Q: What is the target, and where does the binder sit?

A: It is the cellobiose-specific IIA component of a phosphotransferase system from Bacillota. The binder, a nanobody, is modelled against a mostly helical surface. Structures and outcomes alike are computed, with no assay behind them.

Q: The target sequence is: MEDNNQFSEENVKNTMNIILNAGDARDFISKALDDVANSNYDNAKENMKKANEKLVKAHRLQTKKIQEEAEGKPIQYSVLFTHAQDTLMTINTEYNLANHLIKIFEKRDCQCKGDLNEKK

The starting nanobody is: EVQLQASGGGFVQPGGSLRLSCAASGYTDNIIYTGWFRQAPGKEREFVSAIDPRDGGFTYYADSVKGRFTISRDNSKNTVYLQMNSLRAEDTATYYCAPIVEETEGGLNTLRIYWGQGTQVTVSS

Structure prediction before any mutation:
Amino acid sequence: MEDNNQFSEENVKNTMNIILNAGDARDFISKALDDVANSNYDNAKENMKKANEKLVKAHRLQTKKIQEEAEGKPIQYSVLFTHAQDTLMTINTEYNLANHLIKIFEKRDCQCKGDLNEKK
Amino acid sequence: EVQLQASGGGFVQPGGSLRLSCAASGYTDNIIYTGWFRQAPGKEREFVSAIDPRDGGFTYYADSVKGRFTISRDNSKNTVYLQMNSLRAEDTATYYCAPIVEETEGGLNTLRIYWGQGTQVTVSS
């Protein structure tokens, strides 16, 4: 019936949007780490903000699909959704690690500059 | 590794048609879907259409293009097509075809989109 096919289409469309937004977040994270490599910490933080916005969008789509499955709607391509969810969690971990790396390198750059000034 | 090349963009009047091509080269066994995405100037990239590469596989469309766009494939040429009919000014964008690939990272199966060069579609009077 159209309702059954419509649920299947909506599931795949949402999964594609999860993958798209998670991938966009990964691109912003990569740009932020490039910024760190060049000591551009303000730019790195701005790119991390953009990454977070994309992750929030992806997580909202994940939450919607979890609720629909809990409501007993027909399950189709749940394996694909599971892999998309694994992908989102992996990128979320990259986001968290990148935030820590930014803090570590910014602090070390500040300490390095202070040490050089003292020795002069 | 999988390489996808999008082509067939151009300038067209509203109501017109274009067919985009997405040719694959290299290893393709781990492609779960081939997707079309688009990005208009100043906007975020958005999903347009996707096709399952299996024989008799399903096709999927964003609501904004459903009924106007048709995705298809020719497995003998490793090519995916996007037939765009009844084009509107809001369809103006750079169009990307991209594989959605299943990869193993540290024992986890994850999905990845590999972005290539896009092809420009401009719909204007």
């Amino acid at each position: 019936m159209e309702d059954n096919n419509q649920f299947s289409e909506e599931n795949v469309k949402n999964t594609m949007n999860i993958i798209l937004n998670a991938g966009d977040a990964r691109d912003f994270i990569s740009k932020a780490l490039d910024d760190v490599a060049n000591s551009n910490y303000d730019n790195a933080k701005e790119n991390m903000k953009k990454a977070n916005e994309k992750l929030v969008k992806a997580h909202r789509l994940q939450t919607k699909k979890i609720q629909e499955e809990a409501e007993g709607k027909p399950i189709q391509y749940s394996v694909l959704f599971t892999h998309a969810q694994d992908t989102l969690m992996t990128i979320n971990t990259e986001y968290n690690l990148a935030n820590h790396l930014i803090k570590i390198f910014e602090k070390r750059d500040c300490q390095c500059k202070g040490d050089l000034n003292e020795k002069k | 590794e999988v390489q996808l090349q999008a082509s067939g963009g151009g300038f067209v009047q509203p109501g017109g048609s274009l067919r985009l091509s997405c040719a694959a080269s290299g290893y393709t066994d781990n492609i779960i879907y081939t997707g079309w995405f688009r990005q208009a100037p100043g906007k975020e990239r958005e999903f347009v259409s996707a096709i399952d590469p299996r024989d008799g596989g399903f096709t999927y469309y964003a609501d904004s293009v459903k009924g106007r766009f048709t995705i298809s494939r020719d497995n003998s040429k490793n090519t995916v097509y996007l037939q765009m009919n009844s084009l509107r000014a809001e369809d103006t964008a750079t169009y990307y075809c991209a594989p959605i690939v299943e990869e193993t990272e540290g024992g986890l199966n994850t999905l990845r989109i590999y972005w290539g060069q896009g092809t420009q579609v401009t719909v204007s009077s």

Numbering is sequential along each chain, without an antibody scheme. The binder's Asp55, in CDR2, has no stable target contact. With asparagine in its place, does the binder attach better?

A: Yes, it is predicted to, and this mutant becomes the current lead. Asn55 makes no stable contact either, but the binder's Tyr61 gains a backbone hydrogen bond to target Glu9, and its Lys66 packs against that glutamate. The benefit may be indirect.

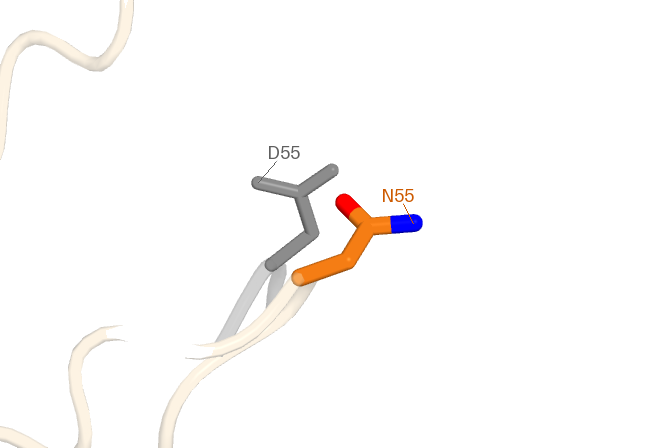
Asparagine in place of Asp55, with no target residue near enough to draw; close-ups show old side chains gray, new ones orange and target residues blue. Dashes in these pictures mark polar contacts in a single prediction; some don't hold up in repeat predictions, and the text doesn't count them.

Q: In CDR1, Ile32 grazes target Leu80, while Tyr33 rests on target Met16 and Leu80. Do glutamine in place of Ile32 and arginine in place of Tyr33 cost any binding?

A: Yes, predicted binding falls sharply, and no reliable pose emerges. Polar and charged groups probably suit this hydrophobic patch poorly, though neither mutation can be blamed alone.

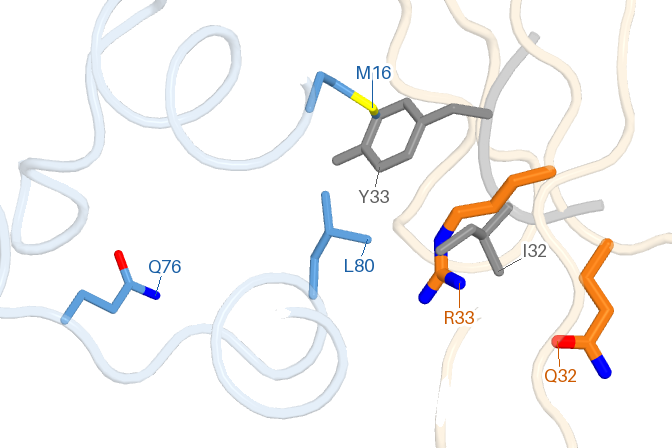
Glutamine in place of Ile32 and arginine in place of Tyr33, with target Met16, Gln76 and Leu80.

Q: Gly57 in CDR2 has no lasting target contact. What does serine in its place do to affinity?

A: It reduces predicted affinity. Serine finds no partner either, so the contacts leave this unexplained.

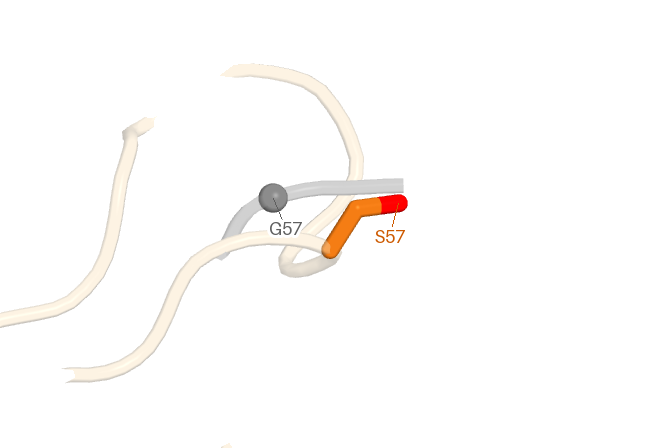
Serine in place of Gly57, with no target residue nearby.

Q: Binder Asp52 hydrogen-bonds to target Gln76, and binder Glu102 hydrogen-bonds to and packs against target His83. Do asparagine in place of Asp52 and valine in place of Glu102 improve recognition?

A: No, predicted recognition worsens. Neither new residue holds a contact. Binder Asn109 and Thr110 also lose packing on target His83 and Asp86, respectively, although binder Ile32 and Leu111 gain it on target Leu80. Valine may be too short to reach the histidine, but either mutation could be responsible.

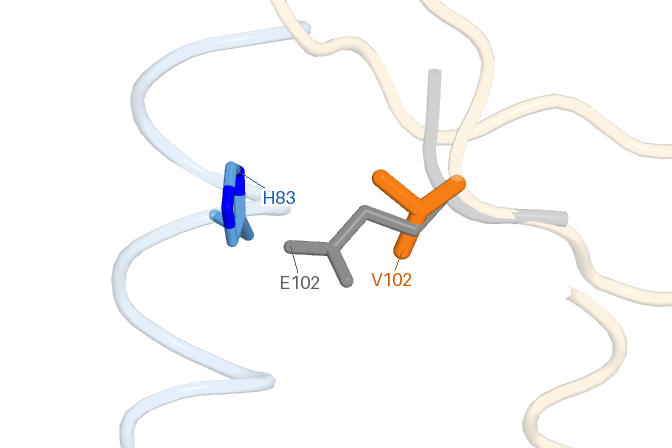
Valine in place of Glu102, with target His83.

Q: Thr110 in CDR3 lies against target Asp86 and Thr87. Does the binder attach better with serine in its place?

A: No, it is predicted to attach less well. Serine keeps only the Thr87 contact. Threonine's extra methyl branch may help fill the space or steady the loop.

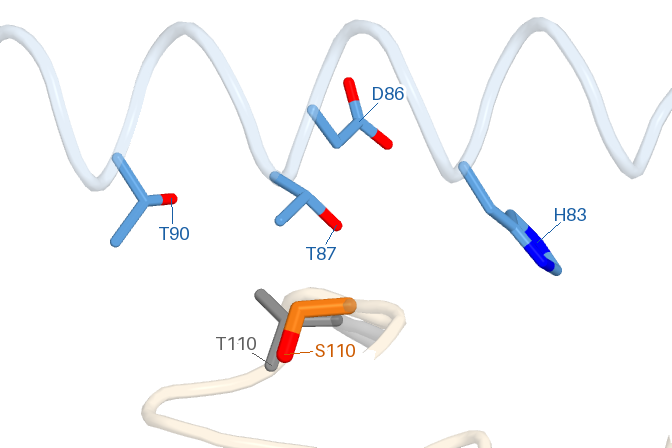
Serine in place of Thr110, with target His83, Asp86, Thr87 and Thr90.

Q: Binder Asn109 leans on target His83. Does proline in its place cost anything?

A: Yes, much of the predicted binding is lost, and the binder cannot be placed with confidence. Proline's constrained backbone may distort CDR3.

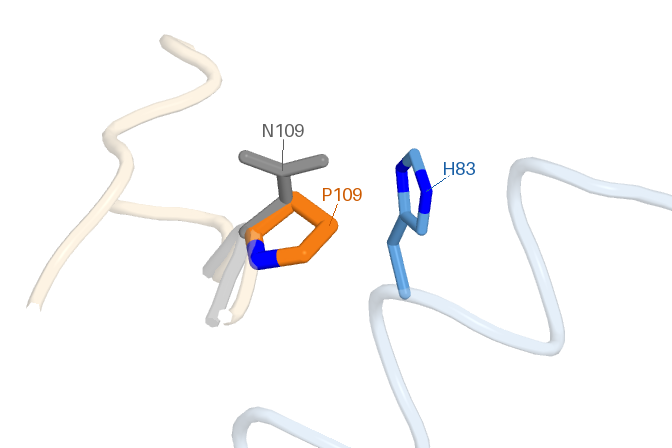
Proline in place of Asn109, with target His83.

Q: Binder Phe58 has no stable contact, while Glu102 packs against and hydrogen-bonds to target His83. What do glycine in place of Phe58 and arginine in place of Glu102 do to affinity?

A: They raise predicted affinity, and both join the current lead. Gly58 makes no stable contact, and Arg102 keeps the histidine packing without the hydrogen bond. The contacts don't explain the gain, and neither mutation can take sole credit.

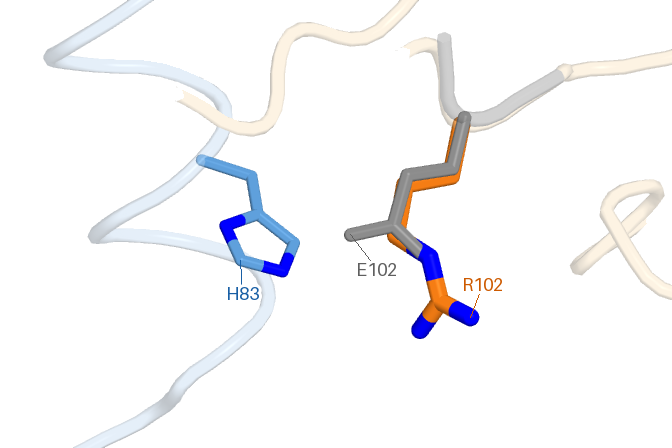
Arginine in place of Glu102, with target His83.

Q: In this lead, Asp52 no longer has a steady target partner. Does asparagine in its place, alone, improve recognition?

A: No, modelled recognition worsens. Asn52 also lacks a partner, so the contacts offer no reason.

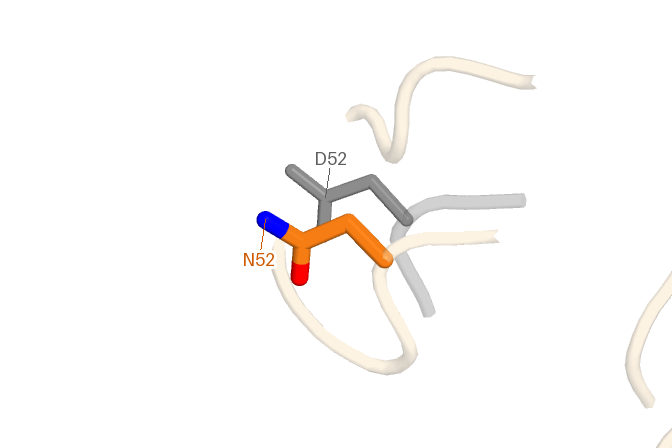
Asparagine in place of Asp52, with no target residue nearby.

Q: Binder Gly57 still lacks a stable contact. Does this lead attach better with serine in its place?

A: No, it is predicted to attach about as before, so glycine stays. Serine gains no contact, and binder Phe47 loses its packing against target Lys13.

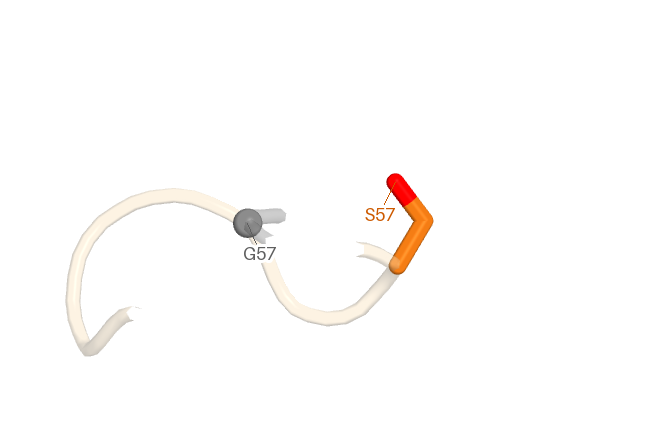
Serine in place of Gly57, with the old binder overlaid on the new pose and no target residue nearby.

Q: Binder Tyr33 sits against target Met16 and Leu80. Does phenylalanine in its place cost any binding?

A: No, it gains predicted binding and becomes the current lead. Phe33 keeps both contacts and adds target Phe7 and Val12. Binder Arg54 gains a hydrogen bond to target Gln6, and binder Tyr60 meets target Asn5 and Phe7, though binder Leu111 leaves target Ala84. Without its hydroxyl, the ring probably settles better into the hydrophobic patch.

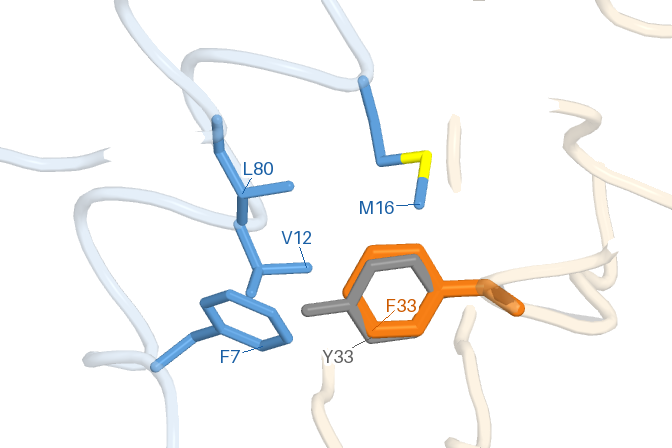
Phenylalanine in place of Tyr33, with target Phe7, Val12, Met16 and Leu80.

Q: What does isoleucine in place of binder Thr110, which touches target Asp86 and Thr87, do to affinity?

A: Predicted affinity hardly moves, so threonine stays. Isoleucine retains only the Thr87 contact, and binder Asn109 loses a backbone hydrogen bond to target His83. Binder Glu105 gains a salt bridge to target Arg26 but approaches the like-charged target Glu94. Since serine fares worse, branching may matter more than touching Asp86.

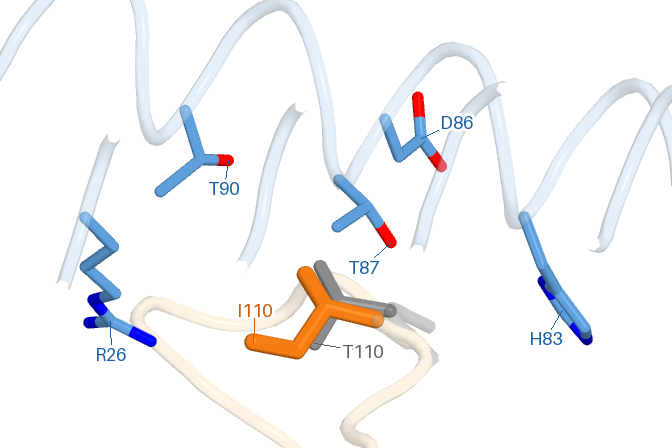
Isoleucine in place of Thr110, with target Arg26, His83, Asp86, Thr87 and Thr90.

Q: Binder Phe33 touches target Phe7, Val12, Met16 and Leu80, while binder Arg112 lies near the similarly positive target Arg26. Do tyrosine in place of Phe33 and aspartate in place of Arg112 improve recognition?

A: No, predicted recognition worsens. Asp112 forms a salt bridge with target Arg26, but Tyr33 keeps only target Met16 and Leu80, and contacts with the target's Asn5 to Phe7 loop disappear. Restoring the hydroxyl probably outweighs any benefit from the bridge, though aspartate's own effect is not isolated.

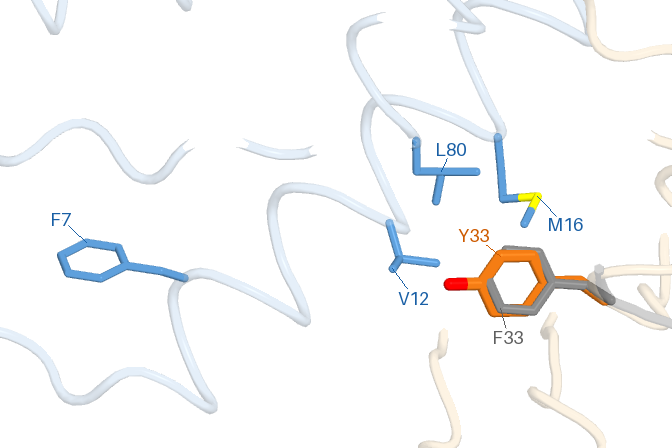
Tyrosine in place of Phe33, with target Phe7, Val12, Met16 and Leu80.

Q: Does the binder attach better with just leucine in place of Arg112, beside target Arg26?

A: No, modelled attachment is about the same, and arginine stays. Leucine only brushes target Arg26. Binder Arg54 and Asn109 lose their hydrogen bonds, and binder Tyr60 leaves target Asn5, perhaps offsetting the relief from repulsion.

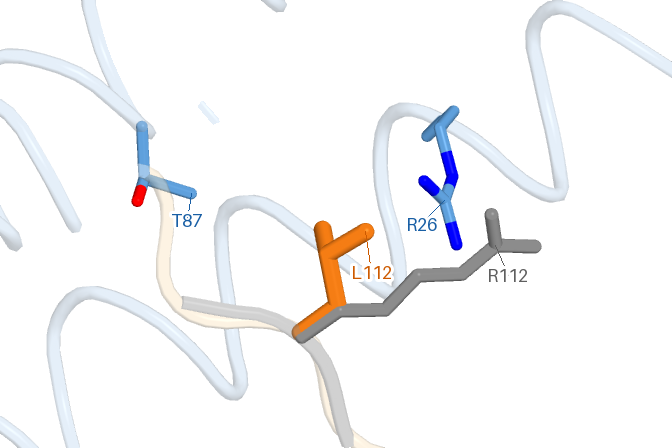
Leucine in place of Arg112, with target Arg26 and Thr87.

Q: Binder Leu111 nestles against target Ile19 and His83, with a backbone hydrogen bond to target Thr87. Does glycine in its place cost anything?

A: Yes, the predicted loss of binding is large. The backbone bond survives, but the side-chain packing vanishes. Binder Arg54, Tyr60 and Ile100 also lose target Gln6, Asn5 and Ile19, respectively. Leucine's bulk probably anchors CDR3.

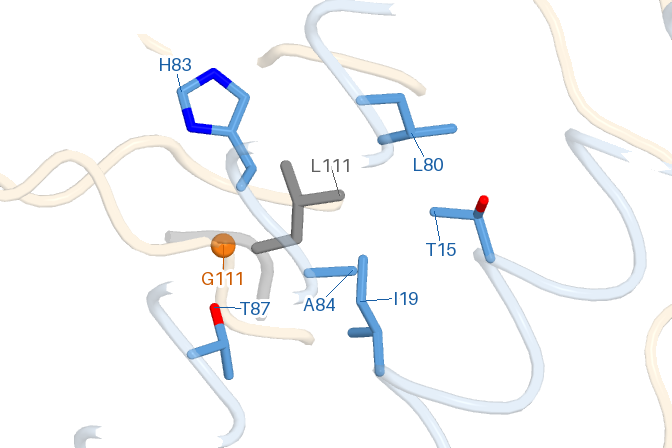
Glycine in place of Leu111, with target Thr15, Ile19, Leu80, His83, Ala84 and Thr87.

Q: Binder Asn109 packs against target His83 and makes a backbone hydrogen bond to it. What does threonine in place of Asn109 do to affinity?

A: It leaves predicted affinity about level and is not kept. Threonine preserves the packing without the bond, and binder Arg102 leaves the histidine. New hydrogen bonds involving backbone atoms, from binder Thr59 to target Asn5 and binder Tyr60 to target Phe7, may compensate.

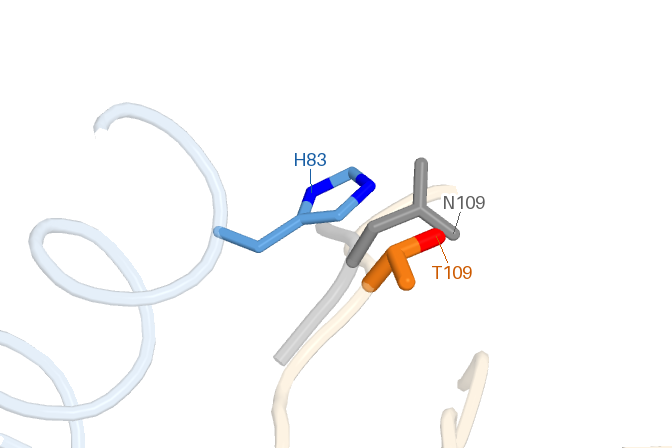
Threonine in place of Asn109, with target His83.

Q: Does isoleucine in place of binder Phe33, which contacts target Phe7, Val12, Met16 and Leu80, improve recognition?

A: No, predicted recognition is far worse. Isoleucine reaches only Met16. Other contacts with target Asn5, Gln6 and Ile19 are lost, despite added packing on target Met16 and Ala84. Hydrophobicity alone seems insufficient without a broad ring to span the patch.

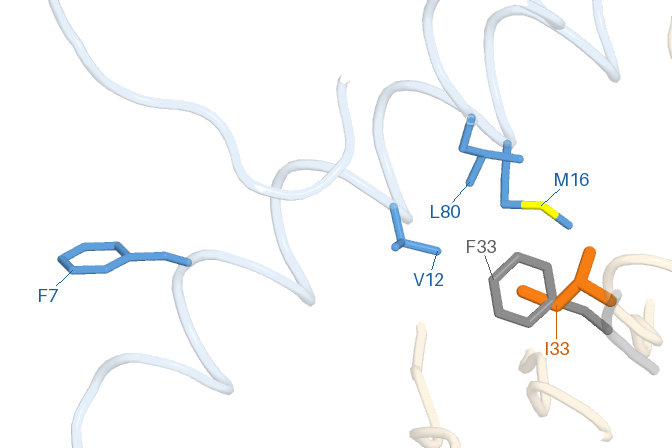
Isoleucine in place of Phe33, with target Phe7, Val12, Met16 and Leu80.

Q: Which design is best overall?

A: The one with phenylalanine in place of Tyr33, asparagine in place of Asp55, glycine in place of Phe58 and arginine in place of Glu102. It is predicted to bind far better than the starting nanobody, with moderate confidence in its interface.

Its sequence is: EVQLQASGGGFVQPGGSLRLSCAASGYTDNIIFTGWFRQAPGKEREFVSAIDPRNGGGTYYADSVKGRFTISRDNSKNTVYLQMNSLRAEDTATYYCAPIVRETEGGLNTLRIYWGQGTQVTVSS

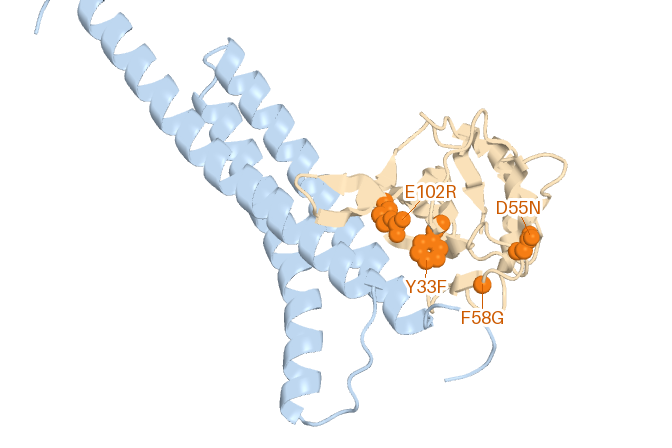
The final complex, with the target pale blue, the binder pale orange and side chains that differ from the start as orange spheres.

Q: What does this target want from a binder?

A: The predictions favor two hydrophobic anchors: phenylalanine at binder position 33, across target Phe7, Val12, Met16 and Leu80, and leucine at 111, against target Ile19 and His83. They also favor a branched residue at binder position 110, aspartate at 52, asparagine at 55, and glycine at 58 together with arginine at 102. Position 109 tolerates threonine, and 112 tolerates leucine.

The modelled framework adds support that these mutants leave untested. Its Phe37, Phe47, Tyr60 and Trp115 supply aromatic packing, while its Glu44 pairs with target Lys54 and Lys57, its Asp63 with target Lys13, and its Lys66 with target Glu9.

In the binder, the predictions argue most strongly against proline at 109, glycine at 111, isoleucine at 33, and glutamine at 32 combined with arginine at 33.